# Tuning a minibinder against a Maribacter response regulator

The target sequence, from a Maribacter LytR/AlgR family response regulator transcription factor: MKIDLVIVDDSTLWLSIAEKLAKAHPQVESVATFTDAMDAWIYLQVNSANVLMTDIEMPWMNGLSFLSMFGQKIHVISTSTKIGFKPLTAERGSIEFLSKPFSKVAFNQALEKVHKLIAHPQLT

The starting design, a 63-residue minibinder: MSRREAAEIILKAMKKNGFSSDEREVFRKKLYALAKNTNTSEKEFKRQLFPIAVEIYDLLESR

Structure prediction before any mutation:
Amino acid sequence: MKIDLVIVDDSTLWLSIAEKLAKAHPQVESVATFTDAMDAWIYLQVNSANVLMTDIEMPWMNGLSFLSMFGQKIHVISTSTKIGFKPLTAERGSIEFLSKPFSKVAFNQALEKVHKLIAHPQLT
Amino acid sequence: MSRREAAEIILKAMKKNGFSSDEREVFRKKLYALAKNTNTSEKEFKRQLFPIAVEIYDLLESR
Repeated sequence: MKIDLVIVDDSTLWLSIAEKLAKAHPQVESVATFTDAMDAWIYLQVNSANVLMTDIEMPWMNGLSFLSMFGQKIHVISTSTKIGFKPLTAERGSIEFLSKPFSKVAFNQALEKVHKLIAHPQLT
Repeated sequence: MSRREAAEIILKAMKKNGFSSDEREVFRKKLYALAKNTNTSEKEFKRQLFPIAVEIYDLLESR
């Protein structure tokens, strides 16, 4: 099963970079990008996607609250310039954390980790 | 997607998560009032929509 990825970041520069890297990744089937968290959330209510990559440091909104709006239906990669957010995002179900700025290697490793979870779902 | 459609998607998500019609009606009033406000830009509409969605999910987690 391939990755259907949604990327959220209020920086159009970072979105363009992340979109380009994601589209080049062999396990990524589709990419949708959003500068607004509510646009992304609304998209996810009516479209099938299995991975969300979201900035948690968006102005005007609490990114940790945003993570709470997804339950366990989607695999989440959190991004931030502040490593101190890593444990907080993990508490809210984020399975991977990418420090900004991220390298191509780090980006690809995050997607590969998530792809392994999609390909080999854990039994509970 | 129209503002009305965005409001309806949120209400549908509430129903999917087990909110009663009475509970949803409280939020329907808020969401439709926001959607009908022509004095707000699309950016401001979404900024005001976010805390309503957070409130809904906070209620869900308190159960």

The site on the target is largely helical. It offers hydrophobic side chains at M38, W41, I42, V46, F66 and M69, joined by W60 and M61 from a loop. Its polar residues include the acidic D36 and D39, the neutral Q45, S65 and S68, and the basic K73.

The binder meets this surface mainly with helices 1 and 3. Helix 1 lies along the target's W41, I42, Q45 and V46, while helix 3 stretches from the acidic pair across to the target's F66 and M69.

Every structure and effect described here is computed rather than measured, resting on how a structure prediction rates the interface. Each trial makes one replacement in the working design, meaning the best binder so far, and is compared with it.

## Trial 1: L49→F

Q: Will the target be bound less tightly after L49→F?

A: Yes, far less tightly, by prediction. L49, in binder helix 3, rests against the target's M38. With phenylalanine there, the binder cannot be placed reliably. Both residues are hydrophobic, so the likely trouble is the larger, rigid ring. L49 stays.

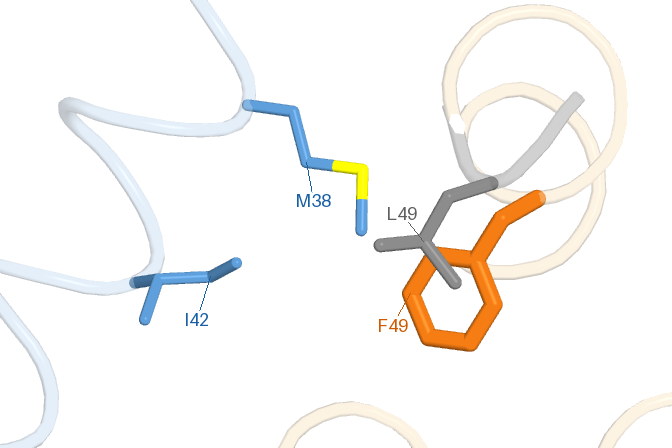
L49→F beside target M38 and I42, with the old side chain in gray, the new one in orange and target residues in blue. Only one of the repeated predictions is pictured each time, with dashes for its possible hydrogen bonds; some don't hold up in repeat predictions, and the text doesn't count them.

## Trial 2: K46→S

Q: What is the net effect on binding when the working design takes on K46→S?

A: A large predicted loss. K46, in binder helix 3, lies against the target's D36 and D39 and forms a salt bridge with D39. Serine is short and uncharged, and the variant has no dependable docked position. Losing the positive partner for this acidic patch is a plausible cause, and K46 is retained.

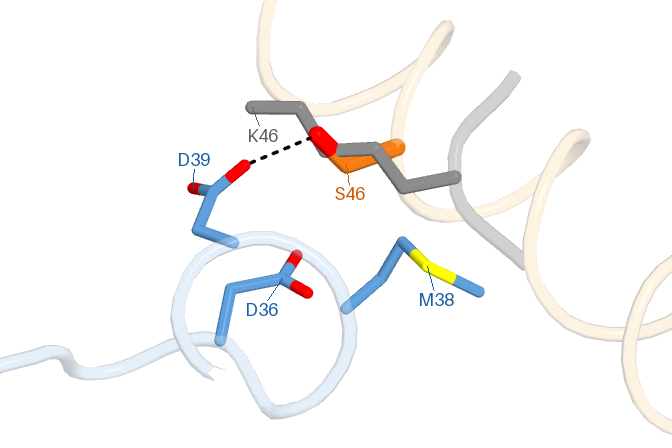
K46→S with target D36, M38 and D39.

## Trial 3: E61→V

Q: If the working design acquires E61→V, which direction does binding move?

A: Downward, according to the prediction. E61, in binder helix 3, only grazes the target's S68, yet valine leaves the binder's placement uncertain. So marginal a contact does not explain the result, though valine's lower preference for helices might contribute. E61 stays.

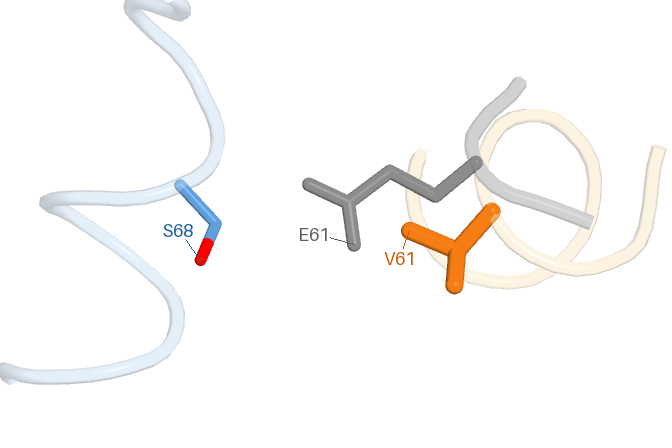
E61→V near target S68.

## Trial 4: I9→M

Q: Quick check on I9→M: gain, loss, or wash?

A: A large predicted loss. I9, in binder helix 1, nestles among the target's I42, Q45 and V46. Methionine yields no trustworthy arrangement of the complex. It is also hydrophobic, but its long, flexible chain may fit less snugly than branched isoleucine. The replacement is dropped.

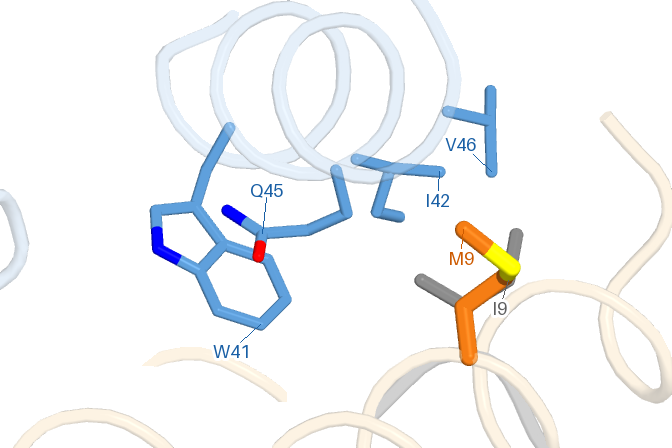
I9→M, laid onto the earlier design's pose, with target W41, I42, Q45 and V46.

## Trial 5: I9→F

Q: Would you expect I9→F to loosen this binder's hold on the target?

A: Yes, the modelled hold loosens greatly. Isoleucine's fit against target I42, Q45 and V46 gives way to a complex with no clear geometry. Phenylalanine offers more hydrophobic surface, so the outcome suggests that shape matters here as well. I9 is kept.

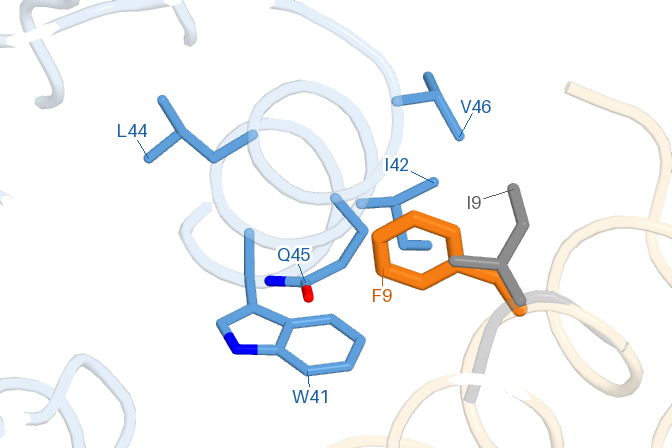
I9→F, overlaid on the earlier design's pose, with target W41, I42, L44, Q45 and V46.

## Trial 6: A53→V

Q: Will the target be bound less tightly after A53→V?

A: No, the prediction is for much tighter binding. A53, in binder helix 3, touches the target's M38 and M69. Valine keeps both contacts and also reaches the target's W41, so its extra methyl groups probably fill space that alanine leaves empty. Elsewhere, binder K16 is no longer close to target K73, which may ease repulsion between the positive charges. V53 joins the working design.

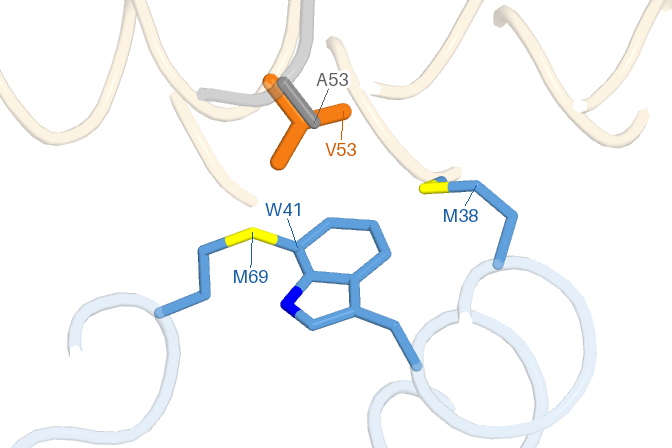
A53→V among target M38, W41 and M69.

## Trial 7: I9→D

Q: What is the net effect on binding of I9→D?

A: A large computed loss. In the working design, binder I9 now leans on target Q45 and V46. With aspartate, no binding mode is convincingly defined. A short, charged side chain is costly to shield from water and is unlikely to reproduce isoleucine's nonpolar packing. I9 remains.

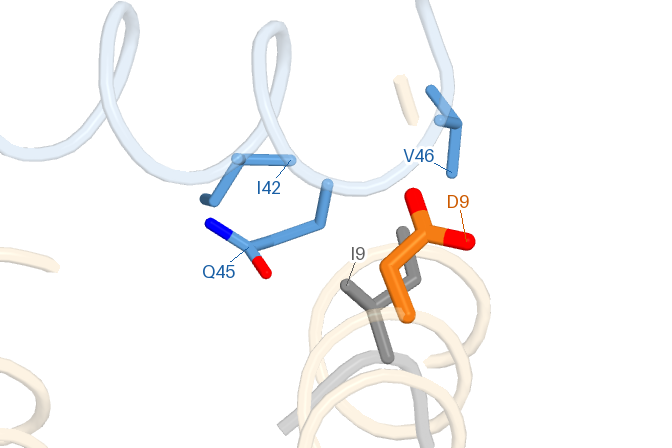
I9→D with target I42, Q45 and V46.

## Trial 8: K46→V

Q: Suppose the working design acquires K46→V: which way does binding move?

A: Steeply downward, the prediction says. Lysine's salt bridge to target D39 disappears, and valine settles against target M38 instead. The binder's neighboring R47 picks up a salt bridge to target D36, but these new contacts apparently do not compensate. Together with the serine result, this points to the value of lysine's charge and reach. K46 stays.

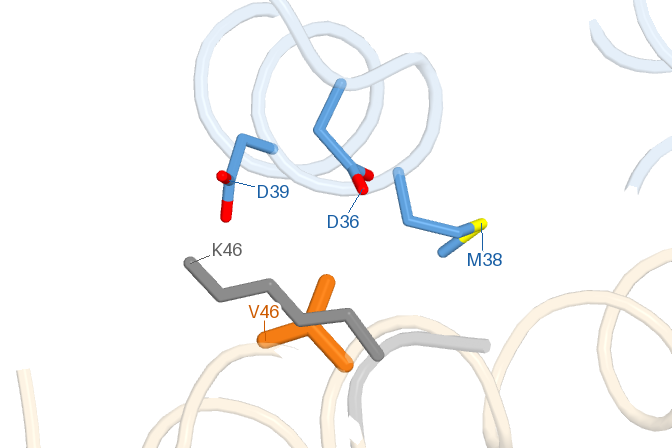
K46→V beside target D36, M38 and D39.

## Trial 9: V54→T

Q: Quick check on V54→T: gain, loss, or wash?

A: A predicted gain. V54, in binder helix 3, presses against the target's S65. Threonine has a similar shape, with a hydroxyl in place of one methyl, and only brushes target S65 and M69. Meanwhile, binder Y57 gains a hydrogen bond to target W41. The benefit may come from that bond, or from a more polar neighbor suiting the serine. T54 is carried forward with V53.

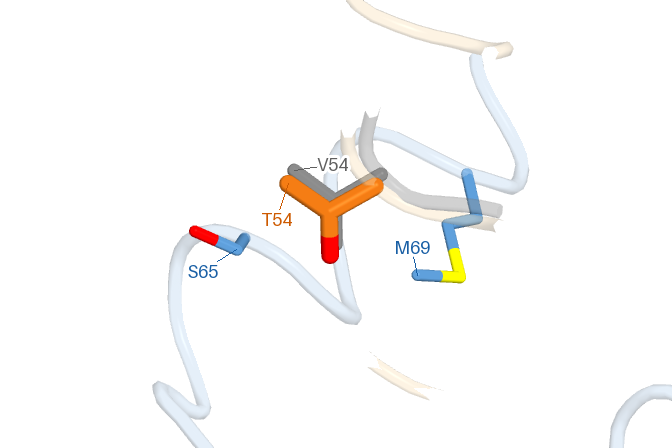
V54→T with target S65 and M69.

## Trial 10: K16→R

Q: Would you expect K16→R to loosen the binder's hold?

A: No, the predicted hold is about the same. K16, in binder helix 1, has no lasting contact with the target. Arginine keeps the positive charge and makes a hydrogen bond to target Q45. Such a bond may earn little if it merely replaces bonds to water. The working design keeps K16.

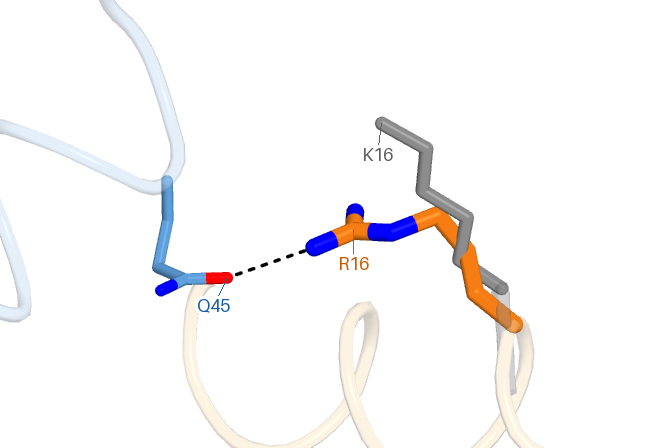
K16→R near target Q45.

## Trial 11: I9→M

Q: With V53 and T54 in the binder, will the target be bound less tightly after I9→M?

A: Yes, binding is again predicted to be far weaker. Binder I9 sits against target I42, Q45 and V46, whereas the methionine variant cannot be docked with confidence. The changes in helix 3 do not seem to relax the preference for isoleucine's shape in helix 1, and I9 stays.

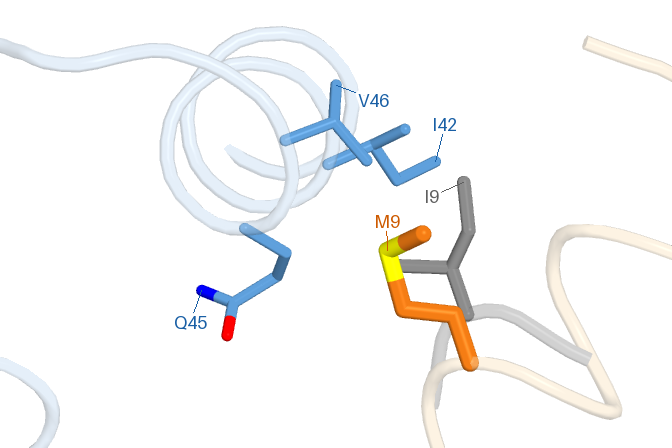
I9→M beside target I42, Q45 and V46.

## Trial 12: M1→K

Q: What is the net effect on binding when the working design is given M1→K?

A: A large modelled loss. M1, in the loop at the start of the binder, lies on the target's I42. Lysine finds no persistent partner. Its charged tip probably prefers water, so a useful hydrophobic contact is given up. M1 is retained.

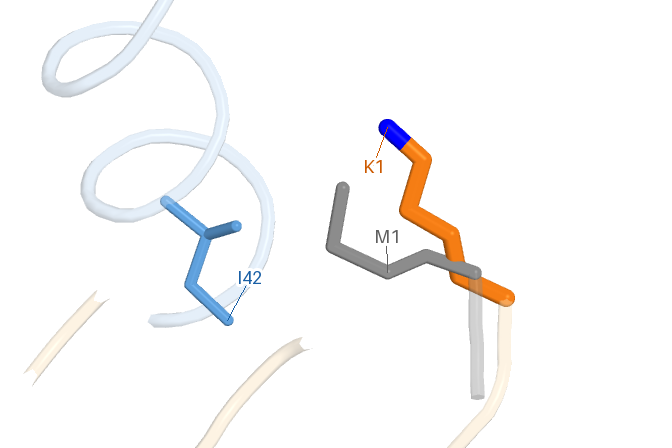
M1→K with target I42.

## Trial 13: V53→M

Q: If the working design acquires V53→M, which direction does binding move?

A: Far downward, by prediction. Binder V53 fits among target M38, W41 and M69, and methionine leaves the docking unresolved. Since valine also outranks alanine, the space appears limited: alanine probably underfills it, while methionine may be too long. V53 stays.

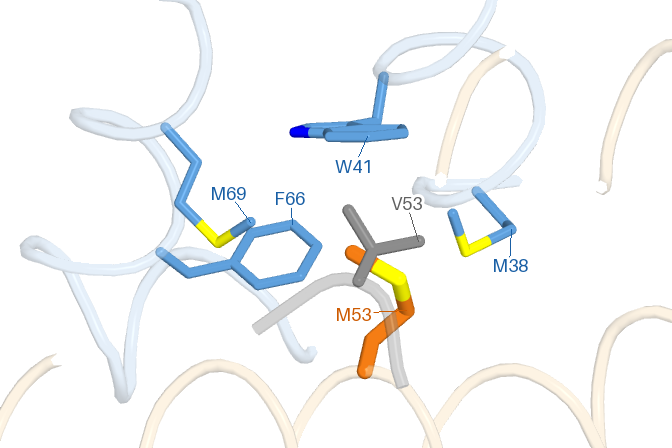
V53→M among target M38, W41, F66 and M69.

## Trial 14: M1→D

Q: Quick check on M1→D: gain, loss, or wash?

A: A large predicted loss. Methionine's contact with target I42 goes, and aspartate makes no stable contact in its place. Binder Y57 gains a hydrogen bond to the backbone of target M69, without rescuing the variant. Both charges fare poorly at position 1, which suggests that nonpolar packing is what counts. M1 remains.

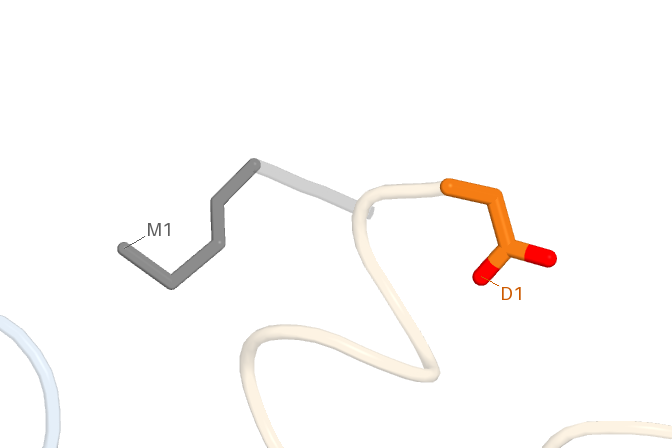
M1→D, with the old binder laid onto the new pose and no target residue drawn.

## Trial 15: A6→M

Q: Would you expect A6→M to loosen the binder's hold on the target?

A: No, it tightens the predicted hold. A6, in binder helix 1, just skims the target's I42. The longer methionine comes lightly against both D39 and I42 of the target. It may cover a little more surface while still suiting a helix, but these faint contacts do not fully explain the gain. M6 enters the working design.

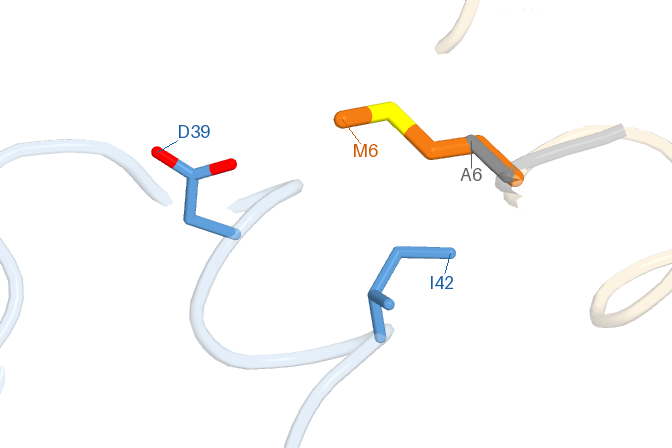
A6→M with target D39 and I42.

## Trial 16: K16→R

Q: Now that the binder carries M6, will the target be bound less tightly after K16→R?

A: No, about equally tightly, as computed. Once more, lysine has no consistent target partner and arginine forms a hydrogen bond to target Q45. An added hydrogen bond is evidently no guarantee of a better design. The replacement is not adopted.

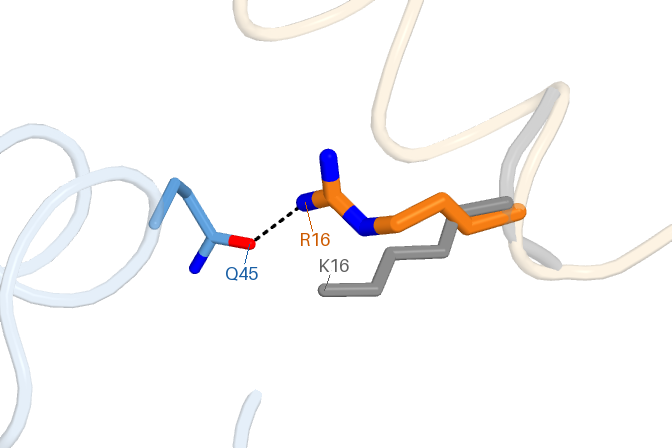
K16→R beside target Q45.

## Trial 17: Y57→H

Q: What is the net effect on binding of Y57→H?

A: A large predicted loss. Y57, in binder helix 3, lies against target W41 and M69, with hydrogen bonds to W41 and the M69 backbone. The smaller histidine bonds to target S65 instead and contacts S65, F66 and M69, leaving W41 behind.

The whole binder shifts as well. Its A13 moves from target W41 to F70, its F50 trades target M61 for P59, its K46 meets target M38, and its R47 leaves target W60. Tyrosine's ring and hydroxyl therefore seem to help set the binder's position. Y57 is kept.

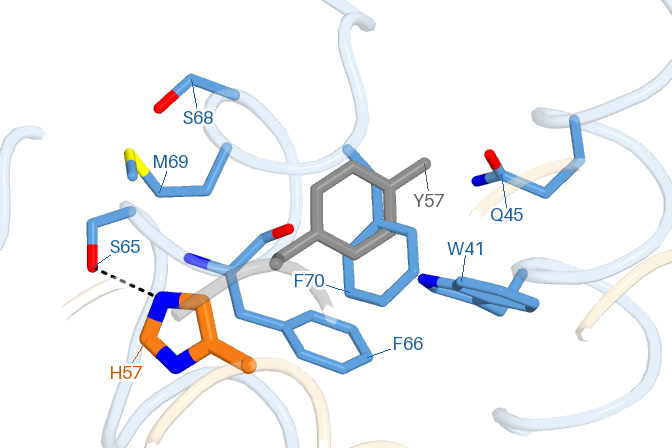
Y57→H with target W41, Q45, S65, F66, S68, M69 and F70.

## Trial 18: F50→H

Q: Suppose the working design acquires F50→H: which way does binding move?

A: Sharply downward, in the prediction. F50, in binder helix 3, is surrounded by target M38, M61, S65, F66 and M69. The histidine variant has no reliable placement. Its smaller, polar ring is probably a poor match for this mostly hydrophobic pocket. F50 stays.

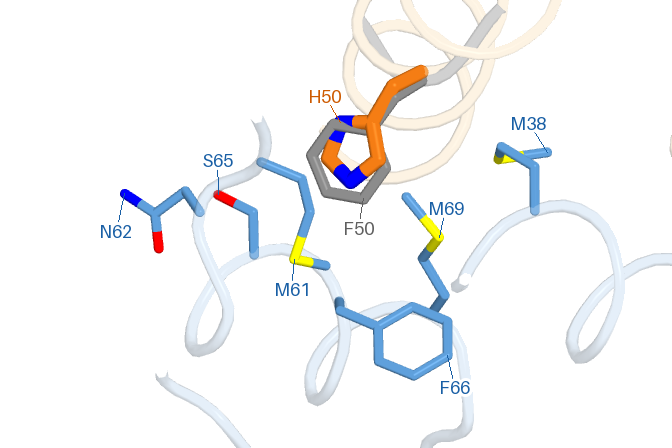
F50→H, laid onto the earlier design's pose, with target M38, M61, N62, S65, F66 and M69.

## Trial 19: I10→L

Q: Quick check on I10→L: gain, loss, or wash?

A: A large computed loss. I10, in binder helix 1, rests on the target's W41, and with leucine it is unclear how the proteins meet. The two side chains are the same size but branch at different carbons. A close shape match may be needed, though this contact alone hardly explains so large an effect. I10 is retained.

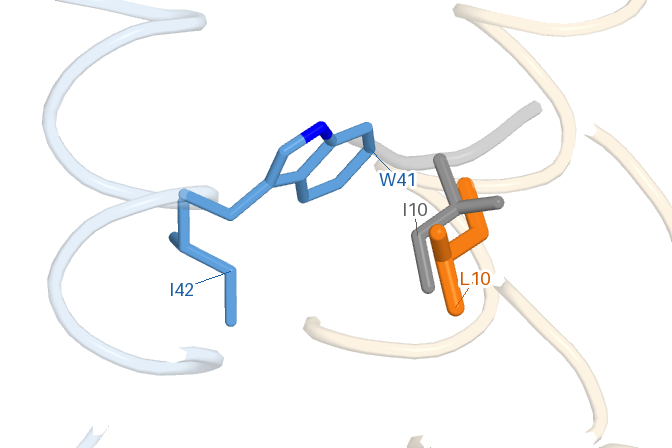
I10→L beside target W41 and I42.

## What this target wants from a binder

The best design overall carries A6→M, A53→V and V54→T. It is predicted to bind far better than the starting design, and its interface is modelled with confidence.

Its sequence: MSRREMAEIILKAMKKNGFSSDEREVFRKKLYALAKNTNTSEKEFKRQLFPIVTEIYDLLESR

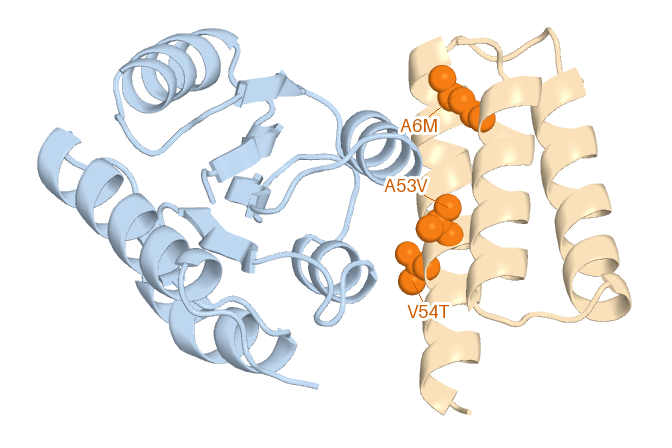
The whole final complex, with the target in pale blue, the binder in pale orange and the side chains that differ from the start as orange spheres.

The predictions favor a closely fitted hydrophobic center on binder helix 3. That means leucine at 49 against target M38, phenylalanine at 50 in the methionine-rich pocket, and valine at 53 among target M38, W41 and M69. On helix 1, they favor isoleucine at 9, beside target I42, Q45 and V46, and at 10, on target W41. Methionine is preferred at binder positions 1 and 6, near target I42.

Among the binder's polar residues, the predictions favor lysine at 46 to pair with target D39, tyrosine at 57 to pack and hydrogen-bond with target W41 and M69, and threonine at 54 beside target S65. Binder position 16 accepts lysine or arginine about equally, and glutamate outranks valine at 61.

They argue against putting charge at binder positions 1 or 9, removing it at 46, or using histidine at 50 or 57. Hydrophobic swaps need care too: phenylalanine at 9 or 49, methionine at 9 or 53, and leucine at 10 all bring large predicted losses, suggesting that this surface needs side chains of the matching size and shape.